# Mutating a helical minibinder against an insect tetratricopeptide repeat protein

The target is a tetratricopeptide repeat protein 7 N-terminal domain-containing protein from the insect group Polyneoptera, and the sequence used here may be just one domain of it.

Target sequence: MAGRGRSCRIESEIEKSREESNWKKVVDLAEQLKLRSPDCECLANFLIGEGKLESFLEEFPPIDANISKARTGLTEAKRYLLSTANEQGRKAGVVLDANLLLGKLHYAMGMYEDSLNYYSQAELQTLTEKQLPSRGLRIVAESYAIKGKWKYRHSN

The site consists mainly of one target helix, running from about Ser134 to Ser155, together with the preceding loop and a patch around Glu19. The binder has 63 residues and three helices, the first of which lies along that target helix.

Starting binder: SIEERERTLREALANFQMALRAAQRAEKKLEGSETKETRTVPKLIRDLKEDIAQTEAAIRALQ

Predicted complex (target, then binder):
Amino acid sequence: MAGRGRSCRIESEIEKSREESNWKKVVDLAEQLKLRSPDCECLANFLIGEGKLESFLEEFPPIDANISKARTGLTEAKRYLLSTANEQGRKAGVVLDANLLLGKLHYAMGMYEDSLNYYSQAELQTLTEKQLPSRGLRIVAESYAIKGKWKYRHSN
Amino acid sequence: SIEERERTLREALANFQMALRAAQRAEKKLEGSETKETRTVPKLIRDLKEDIAQTEAAIRALQ
């Protein structure tokens, strides 16, 4: 998702690839964007992180059996997304999405307290009061499910 | 203590119920969804219903 409201050929192809869930192509194109447009470094890093996360989750869905694999396999995606969860990412229009994806990433890693913290930084409660698309509502649902699973495990 | 275990289970249940409500809202909005949401949200709903049933059973077992 480009936060600049402007489209170029590479950015249009990236968005098409995201719609097709062709995450390897998203990563490849985002790397090209990063090399060609220094001003887009933050956006490119976000897209690389998104693509690496989603590519991993297609092979290893976020279930308990995959937590150990996620904790090692998502290290690069985490690094890229963290690099955009800041003021530079806010200026590039990706910081909200980066925090949502970091929430999802930590959920997949079984790090539920961290996941809830990232959803809080995305101001999830305020987002619930706004008209959210289905993806946003799913992330809200995942946040409450994460809290429920954590409480359930601590009942023993 | 049994009282503490029950309290924690009821907190888990409340959170799963909030999750289910949000997931059902997401399902209602799925027309025009981009790609993966049409597959992911129904599975989340099924999983949440199982979590709720499991948690309710755990609470009943304490009584």

Every complex described here is a model, and every binding outcome is a prediction drawn from such models. Each candidate is built on, and compared with, the current lead, which begins as the starting binder.

## The middle of the target helix

With A23L, the binder is expected to bind about as tightly. Ala23, in binder helix 1, only grazes the target's Ala141, whereas the longer leucine rests against it. Other contacts shift in both directions: binder Leu44 reaches target Arg138, but binder Val41 and Leu48 lose their contacts. These changes may cancel out, and the mutation is not kept.

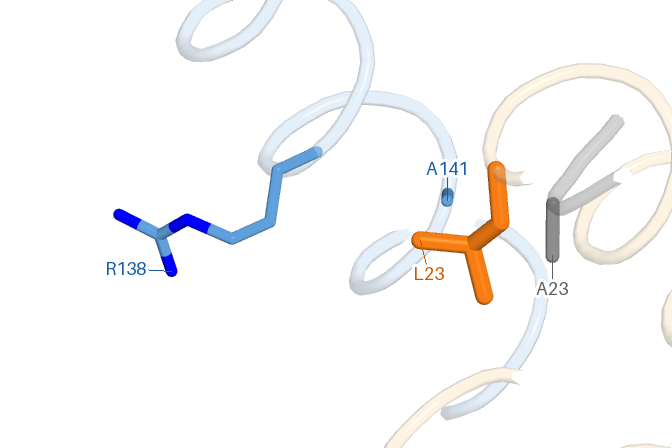
A23L near target Arg138 and Ala141, with the old side chain in gray, the new one in orange and target residues in blue. In every panel, a dashed line is a polar contact in that particular model; the text counts only contacts that most of the models share.

In the A19L/K36R variant, predicted recognition of the target is far poorer. Binder Ala19 normally nestles among target Ala141, Tyr144 and Ala145, while Lys36 in binder helix 2 forms a salt bridge with target Glu58. The variant cannot be placed reliably on the target. Arginine preserves the positive charge, so crowding by leucine is the likelier cause, although the mutations are not tested separately.

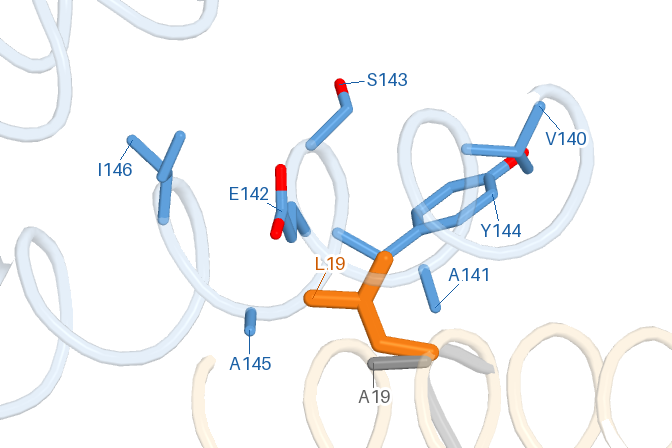
A19L laid onto the current lead's pose, beside target residues Val140 to Ile146.

The modeled interaction between the target and the M18Q variant benefits. Methionine and glutamine at this helix 1 position both lie against target Tyr144, and no new contact explains the gain. Glutamine is similar in length but has a polar tip, which may suit a position partly exposed to water. M18Q becomes the current lead.

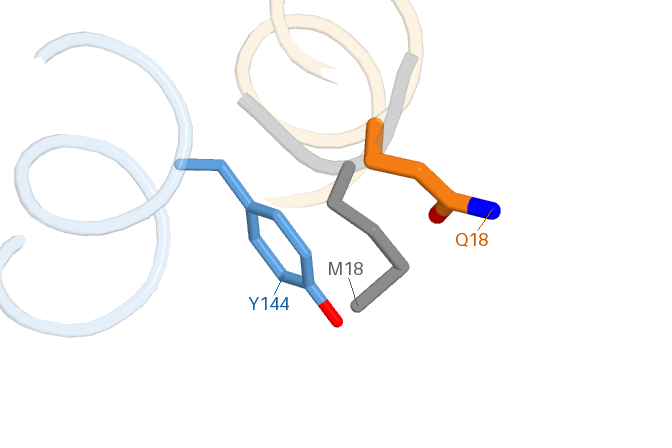
M18Q next to target Tyr144.

With D51E, the binder is expected to bind more tightly. Asp51, in binder helix 3, has no lasting contact with the target. Glutamate carries the same charge one carbon farther out and forms a salt bridge with target Lys149 in this model. That reach plausibly helps, even as binder Lys29 slips off target Leu137. D51E joins M18Q in the current lead.

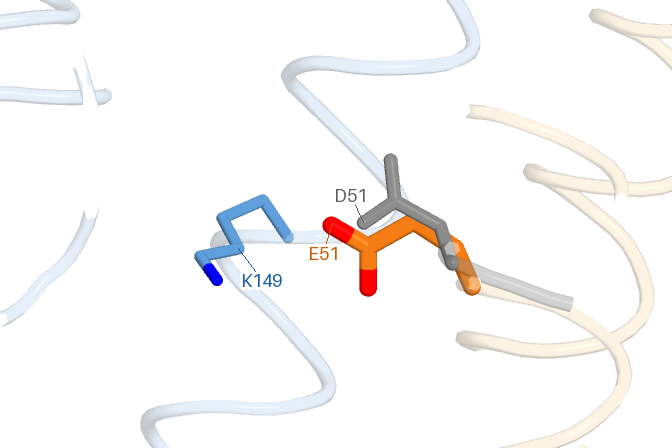
D51E and target Lys149.

## Around target Arg138 and the neighboring alanines

In the A26E/T40N variant, predicted recognition is better. Binder Ala26 touches target Ser134 and Leu137. Glutamate keeps those contacts and extends to target Arg138, forming a salt bridge. In the binder loop before helix 3, Thr40 leans on that same arginine, while Asn40 hardly meets it.

Elsewhere, binder Ala22 gains contact with target Val140, and binder Arg25 hydrogen-bonds to the backbone of target Thr128. The salt bridge is a tempting explanation, but this candidate alone cannot assign credit to either mutation. Both enter the current lead.

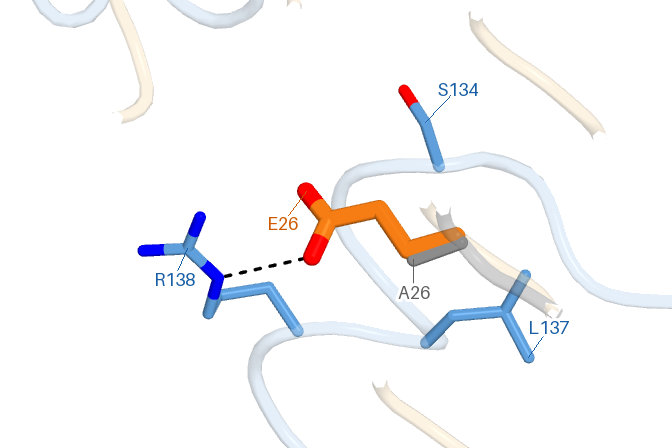
A26E with target Ser134, Leu137 and Arg138, the old binder laid onto the new pose.

The predicted interaction between the target and the A22E variant suffers badly. Binder Ala22 sits against target Val140 and Ala141, a close, nonpolar surface, and with glutamate the model finds no dependable binding arrangement. The larger side chain probably lacks room, and burying its charge would add a further cost. Ala22 stays.

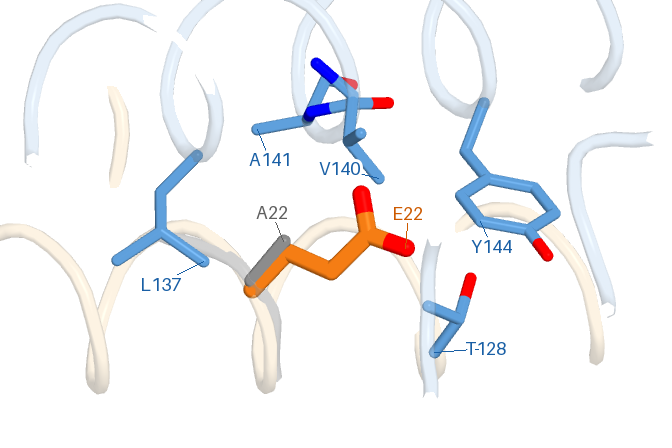
A22E laid onto the current lead's pose, among target Thr128, Leu137, Val140, Ala141 and Tyr144.

With F16L/N40L, the binder is expected to bind much less tightly. Binder Phe16 covers target Ala145, Gly148 and Lys149, while binder Asn40 only brushes target Arg138. The variant's position on the target is too uncertain for its contacts to be read. Glycine and alanine leave a shallow surface that an aromatic ring may cover better than leucine, but a greasy residue in the loop could also be responsible. Neither mutation is kept.

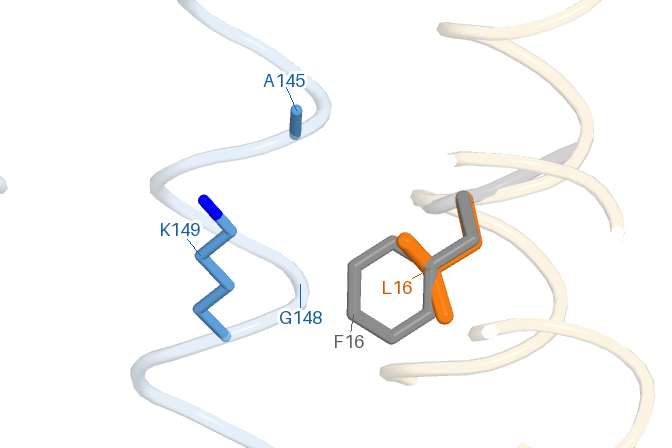
F16L laid onto the current lead's pose, facing target Ala145, Gly148 and Lys149.

In the A19M/R39K variant, predicted recognition is far poorer, and again no trustworthy complex emerges. Methionine is flexible, but much larger than the alanine that fits among target Ala141, Tyr144 and Ala145. Arg39, in binder helix 2, touches target Glu19 and hydrogen-bonds to the backbone of target Ser134, a role lysine may not reproduce. Both candidates that enlarge position 19 fare badly, suggesting a tight space, though each carries a second mutation. The current lead is unchanged.

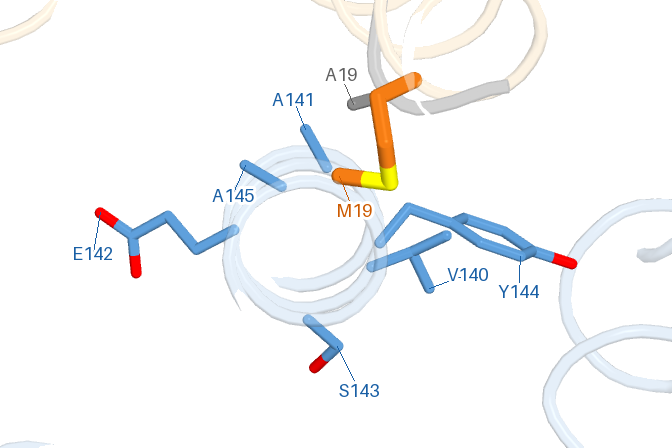
A19M laid onto the current lead's pose, beside target residues Val140 to Ala145.

The modeled interaction between the target and the E26W variant suffers greatly. Tryptophan still touches target Ser134, Leu137 and Arg138, and it adds a hydrogen bond to Ser134 while giving up the salt bridge. However, binder Ala19, Leu30 and Leu44 each lose a contact. The bulky ring may wedge the helices apart, so it is not carried forward.

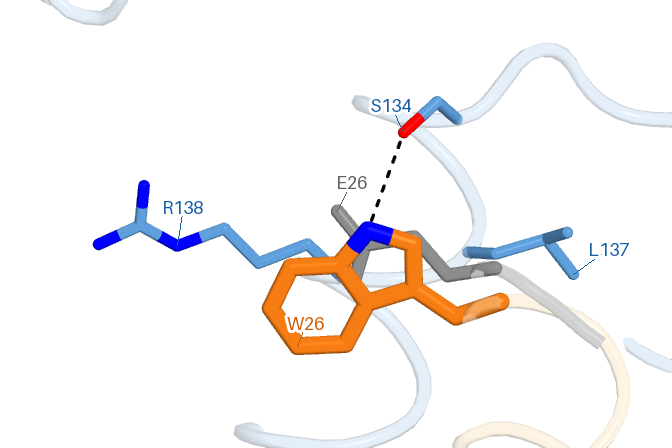
E26W against target Ser134, Leu137 and Arg138.

## The two ends of binder helix 1

With E11P/L30F, the binder is expected to bind less tightly. Binder Glu11 forms a salt bridge with target Lys151. Proline still touches that lysine but has no charge, and binder Thr8 loses its own contact with it. At the helix's other end, Phe30 meets target Ser134 as Leu30 does. Proline also disrupts helical hydrogen bonding, which makes it the more obvious suspect, though a cost from phenylalanine cannot be excluded. The pair is dropped.

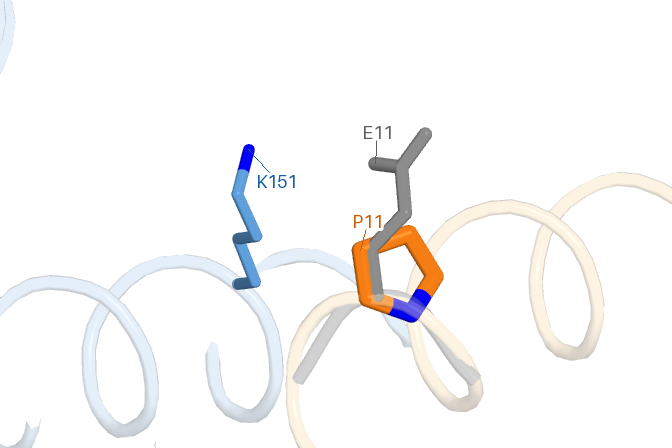
E11P beside target Lys151.

In the E26D variant, predicted recognition is far poorer. Aspartate keeps the negative charge and hydrogen-bonds to target Ser134, but it no longer reaches target Arg138, and binder Leu30 loses contact with Ser134. The shorter side chain may leave its charge close to target Leu137 without a partner. Aspartate is also a weaker helix former than glutamate. Glu26 stays.

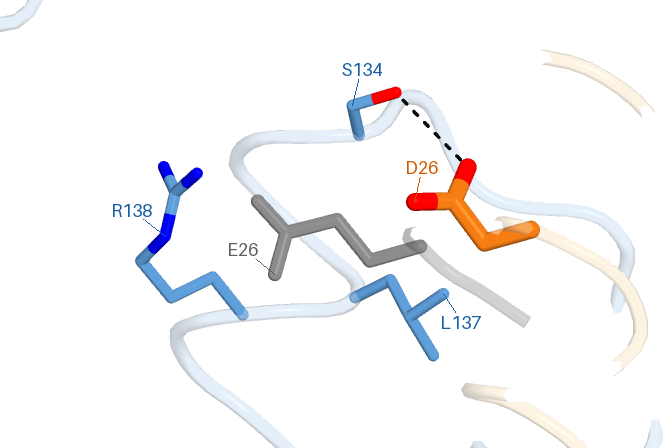
E26D with target Ser134, Leu137 and Arg138.

The predicted interaction between the target and the E26M variant is essentially unaffected. Methionine lies along target Ser134, Leu137 and Arg138 much as glutamate does, with no salt bridge. Binder Lys29 picks up target Leu132, while binder Leu44 leaves Arg138. The bridge therefore appears dispensable, and its loss alone is unlikely to explain the tryptophan and aspartate results. The current lead stands.

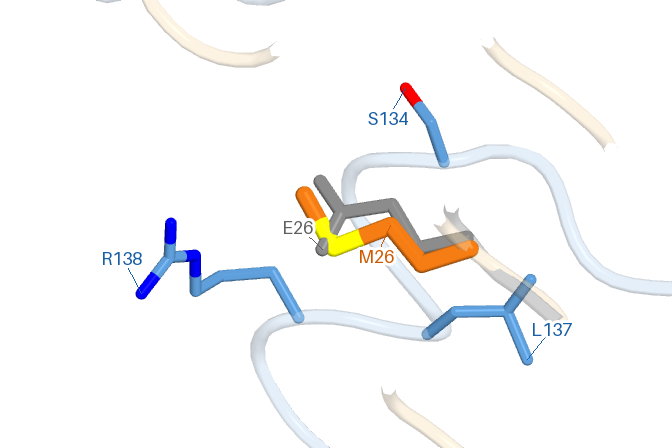
E26M alongside target Ser134, Leu137 and Arg138.

With E11R, the binder is expected to bind far less tightly. The salt bridge to target Lys151 disappears, and arginine finds no stable partner on the target. Binder Leu9 also loses target Ser155, and binder Gln54 loses its hydrogen bond to target Tyr152. Replacing attraction with repulsion probably loosens this whole end of the interface, which fits the milder decline when uncharged proline occupies the position. Glu11 is retained.

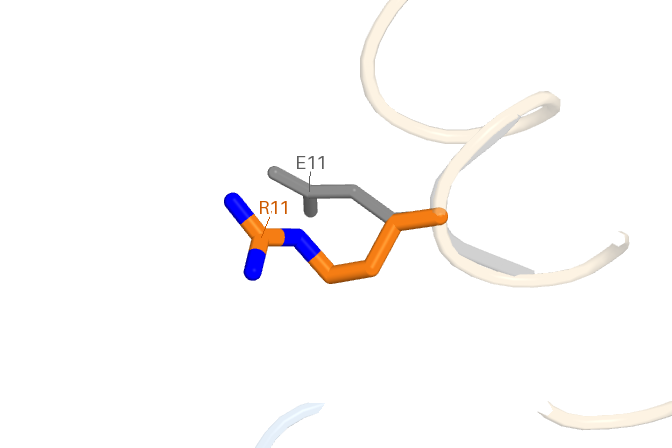
E11R with the old binder laid onto the new pose, where no target residue is close enough to be drawn.

In the T8A/E26A variant, predicted recognition is intact. Binder Thr8 touches target Lys151, His154 and Ser155, whereas alanine reaches only Ser155. Ala26 keeps target Leu137 but gives up the salt bridge to Arg138. Alanine favors helices, which may offset the smaller contact surface. With no clear gain, the current lead remains.

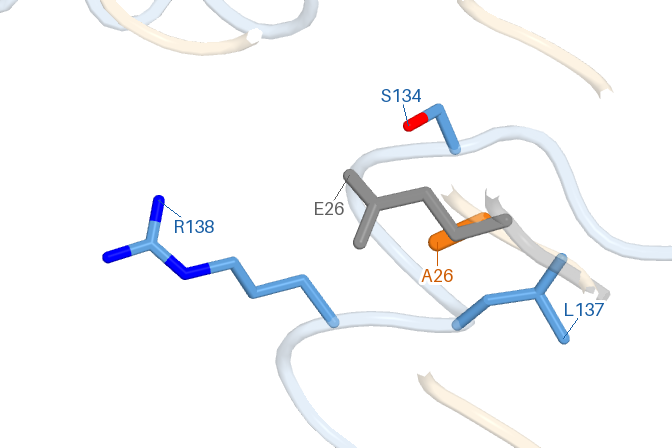
E26A, from the T8A/E26A candidate, near target Ser134, Leu137 and Arg138.

The modeled interaction between the target and the L9Q variant is about the same. Like leucine, glutamine rests against target Tyr152 and Ser155, and it adds a hydrogen bond to Ser155. Near the edge of an interface, such a bond competes with water and may bring little net benefit. The mutation is not kept.

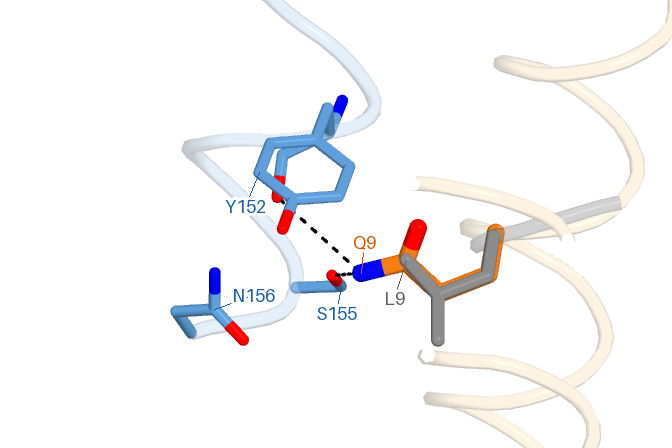
L9Q near target Tyr152, Ser155 and Asn156.

With E26A alone, the binder is expected to bind just as tightly, so it does not replace the current lead. Alanine loses target Arg138 but still touches Leu137, and its backbone hydrogen-bonds to target Ser134. The similar outcome with T8A/E26A suggests that Thr8 contributes little. This reversion also leaves Asn40 in place, implying that the earlier A26E/T40N gain owes something to T40N, although the contacts do not show why.

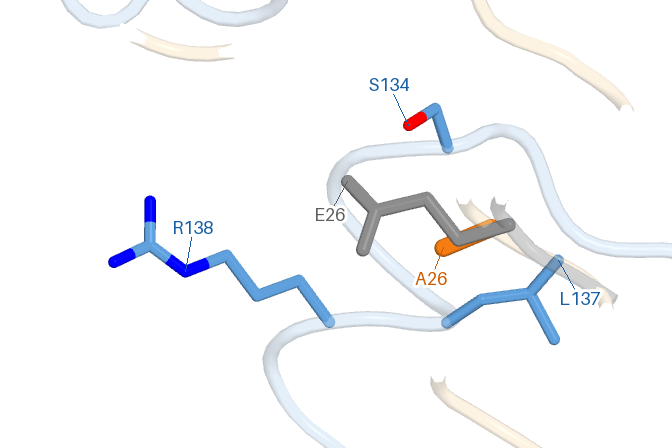
E26A on its own, facing target Ser134, Leu137 and Arg138.

## What this target wants from a binder

The best design carries M18Q/A26E/T40N/D51E. It is predicted to bind far better than the starting binder, and its interface is modeled with confidence.

Best design: SIEERERTLREALANFQQALRAAQREEKKLEGSETKETRNVPKLIRDLKEEIAQTEAAIRALQ

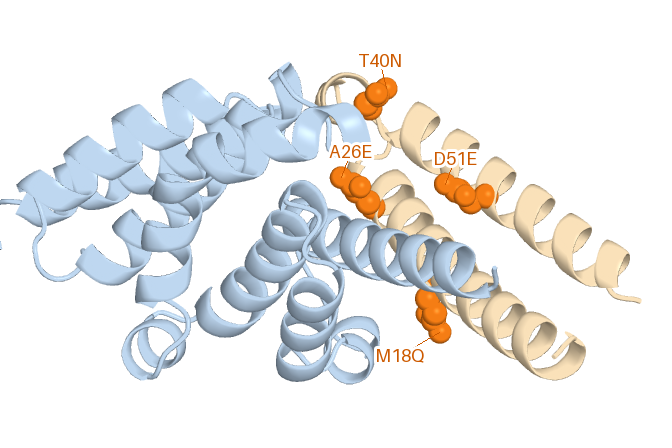
The whole complex, with the target in pale blue, the binder in pale orange and side chains that differ from the start as orange spheres.

The predictions favor a close fit between binder helix 1 and the target helix. Binder Ala22 should stay small and nonpolar against target Val140 and Ala141. Ala19 probably needs to stay small too, and Phe16 aromatic over target Gly148, though the evidence for both comes from paired mutations. Binder position 11 favors glutamate opposite target Lys151.

Around this core, the models prefer glutamine at binder position 18, glutamate at 51 and probably asparagine at 40. The reason for Glu51 remains tentative, since its salt bridge to target Lys149 is not among the contacts in the best design's model. Binder position 26 accepts the good helix formers glutamate, methionine and alanine, while positions 8, 9 and 23 tolerate the substitutions tried without benefiting.

The predictions argue against bulk or charge facing the target's small central residues, a positive charge opposite its Lys151, and tryptophan or aspartate at binder position 26. Proline within binder helix 1 is probably best avoided as well.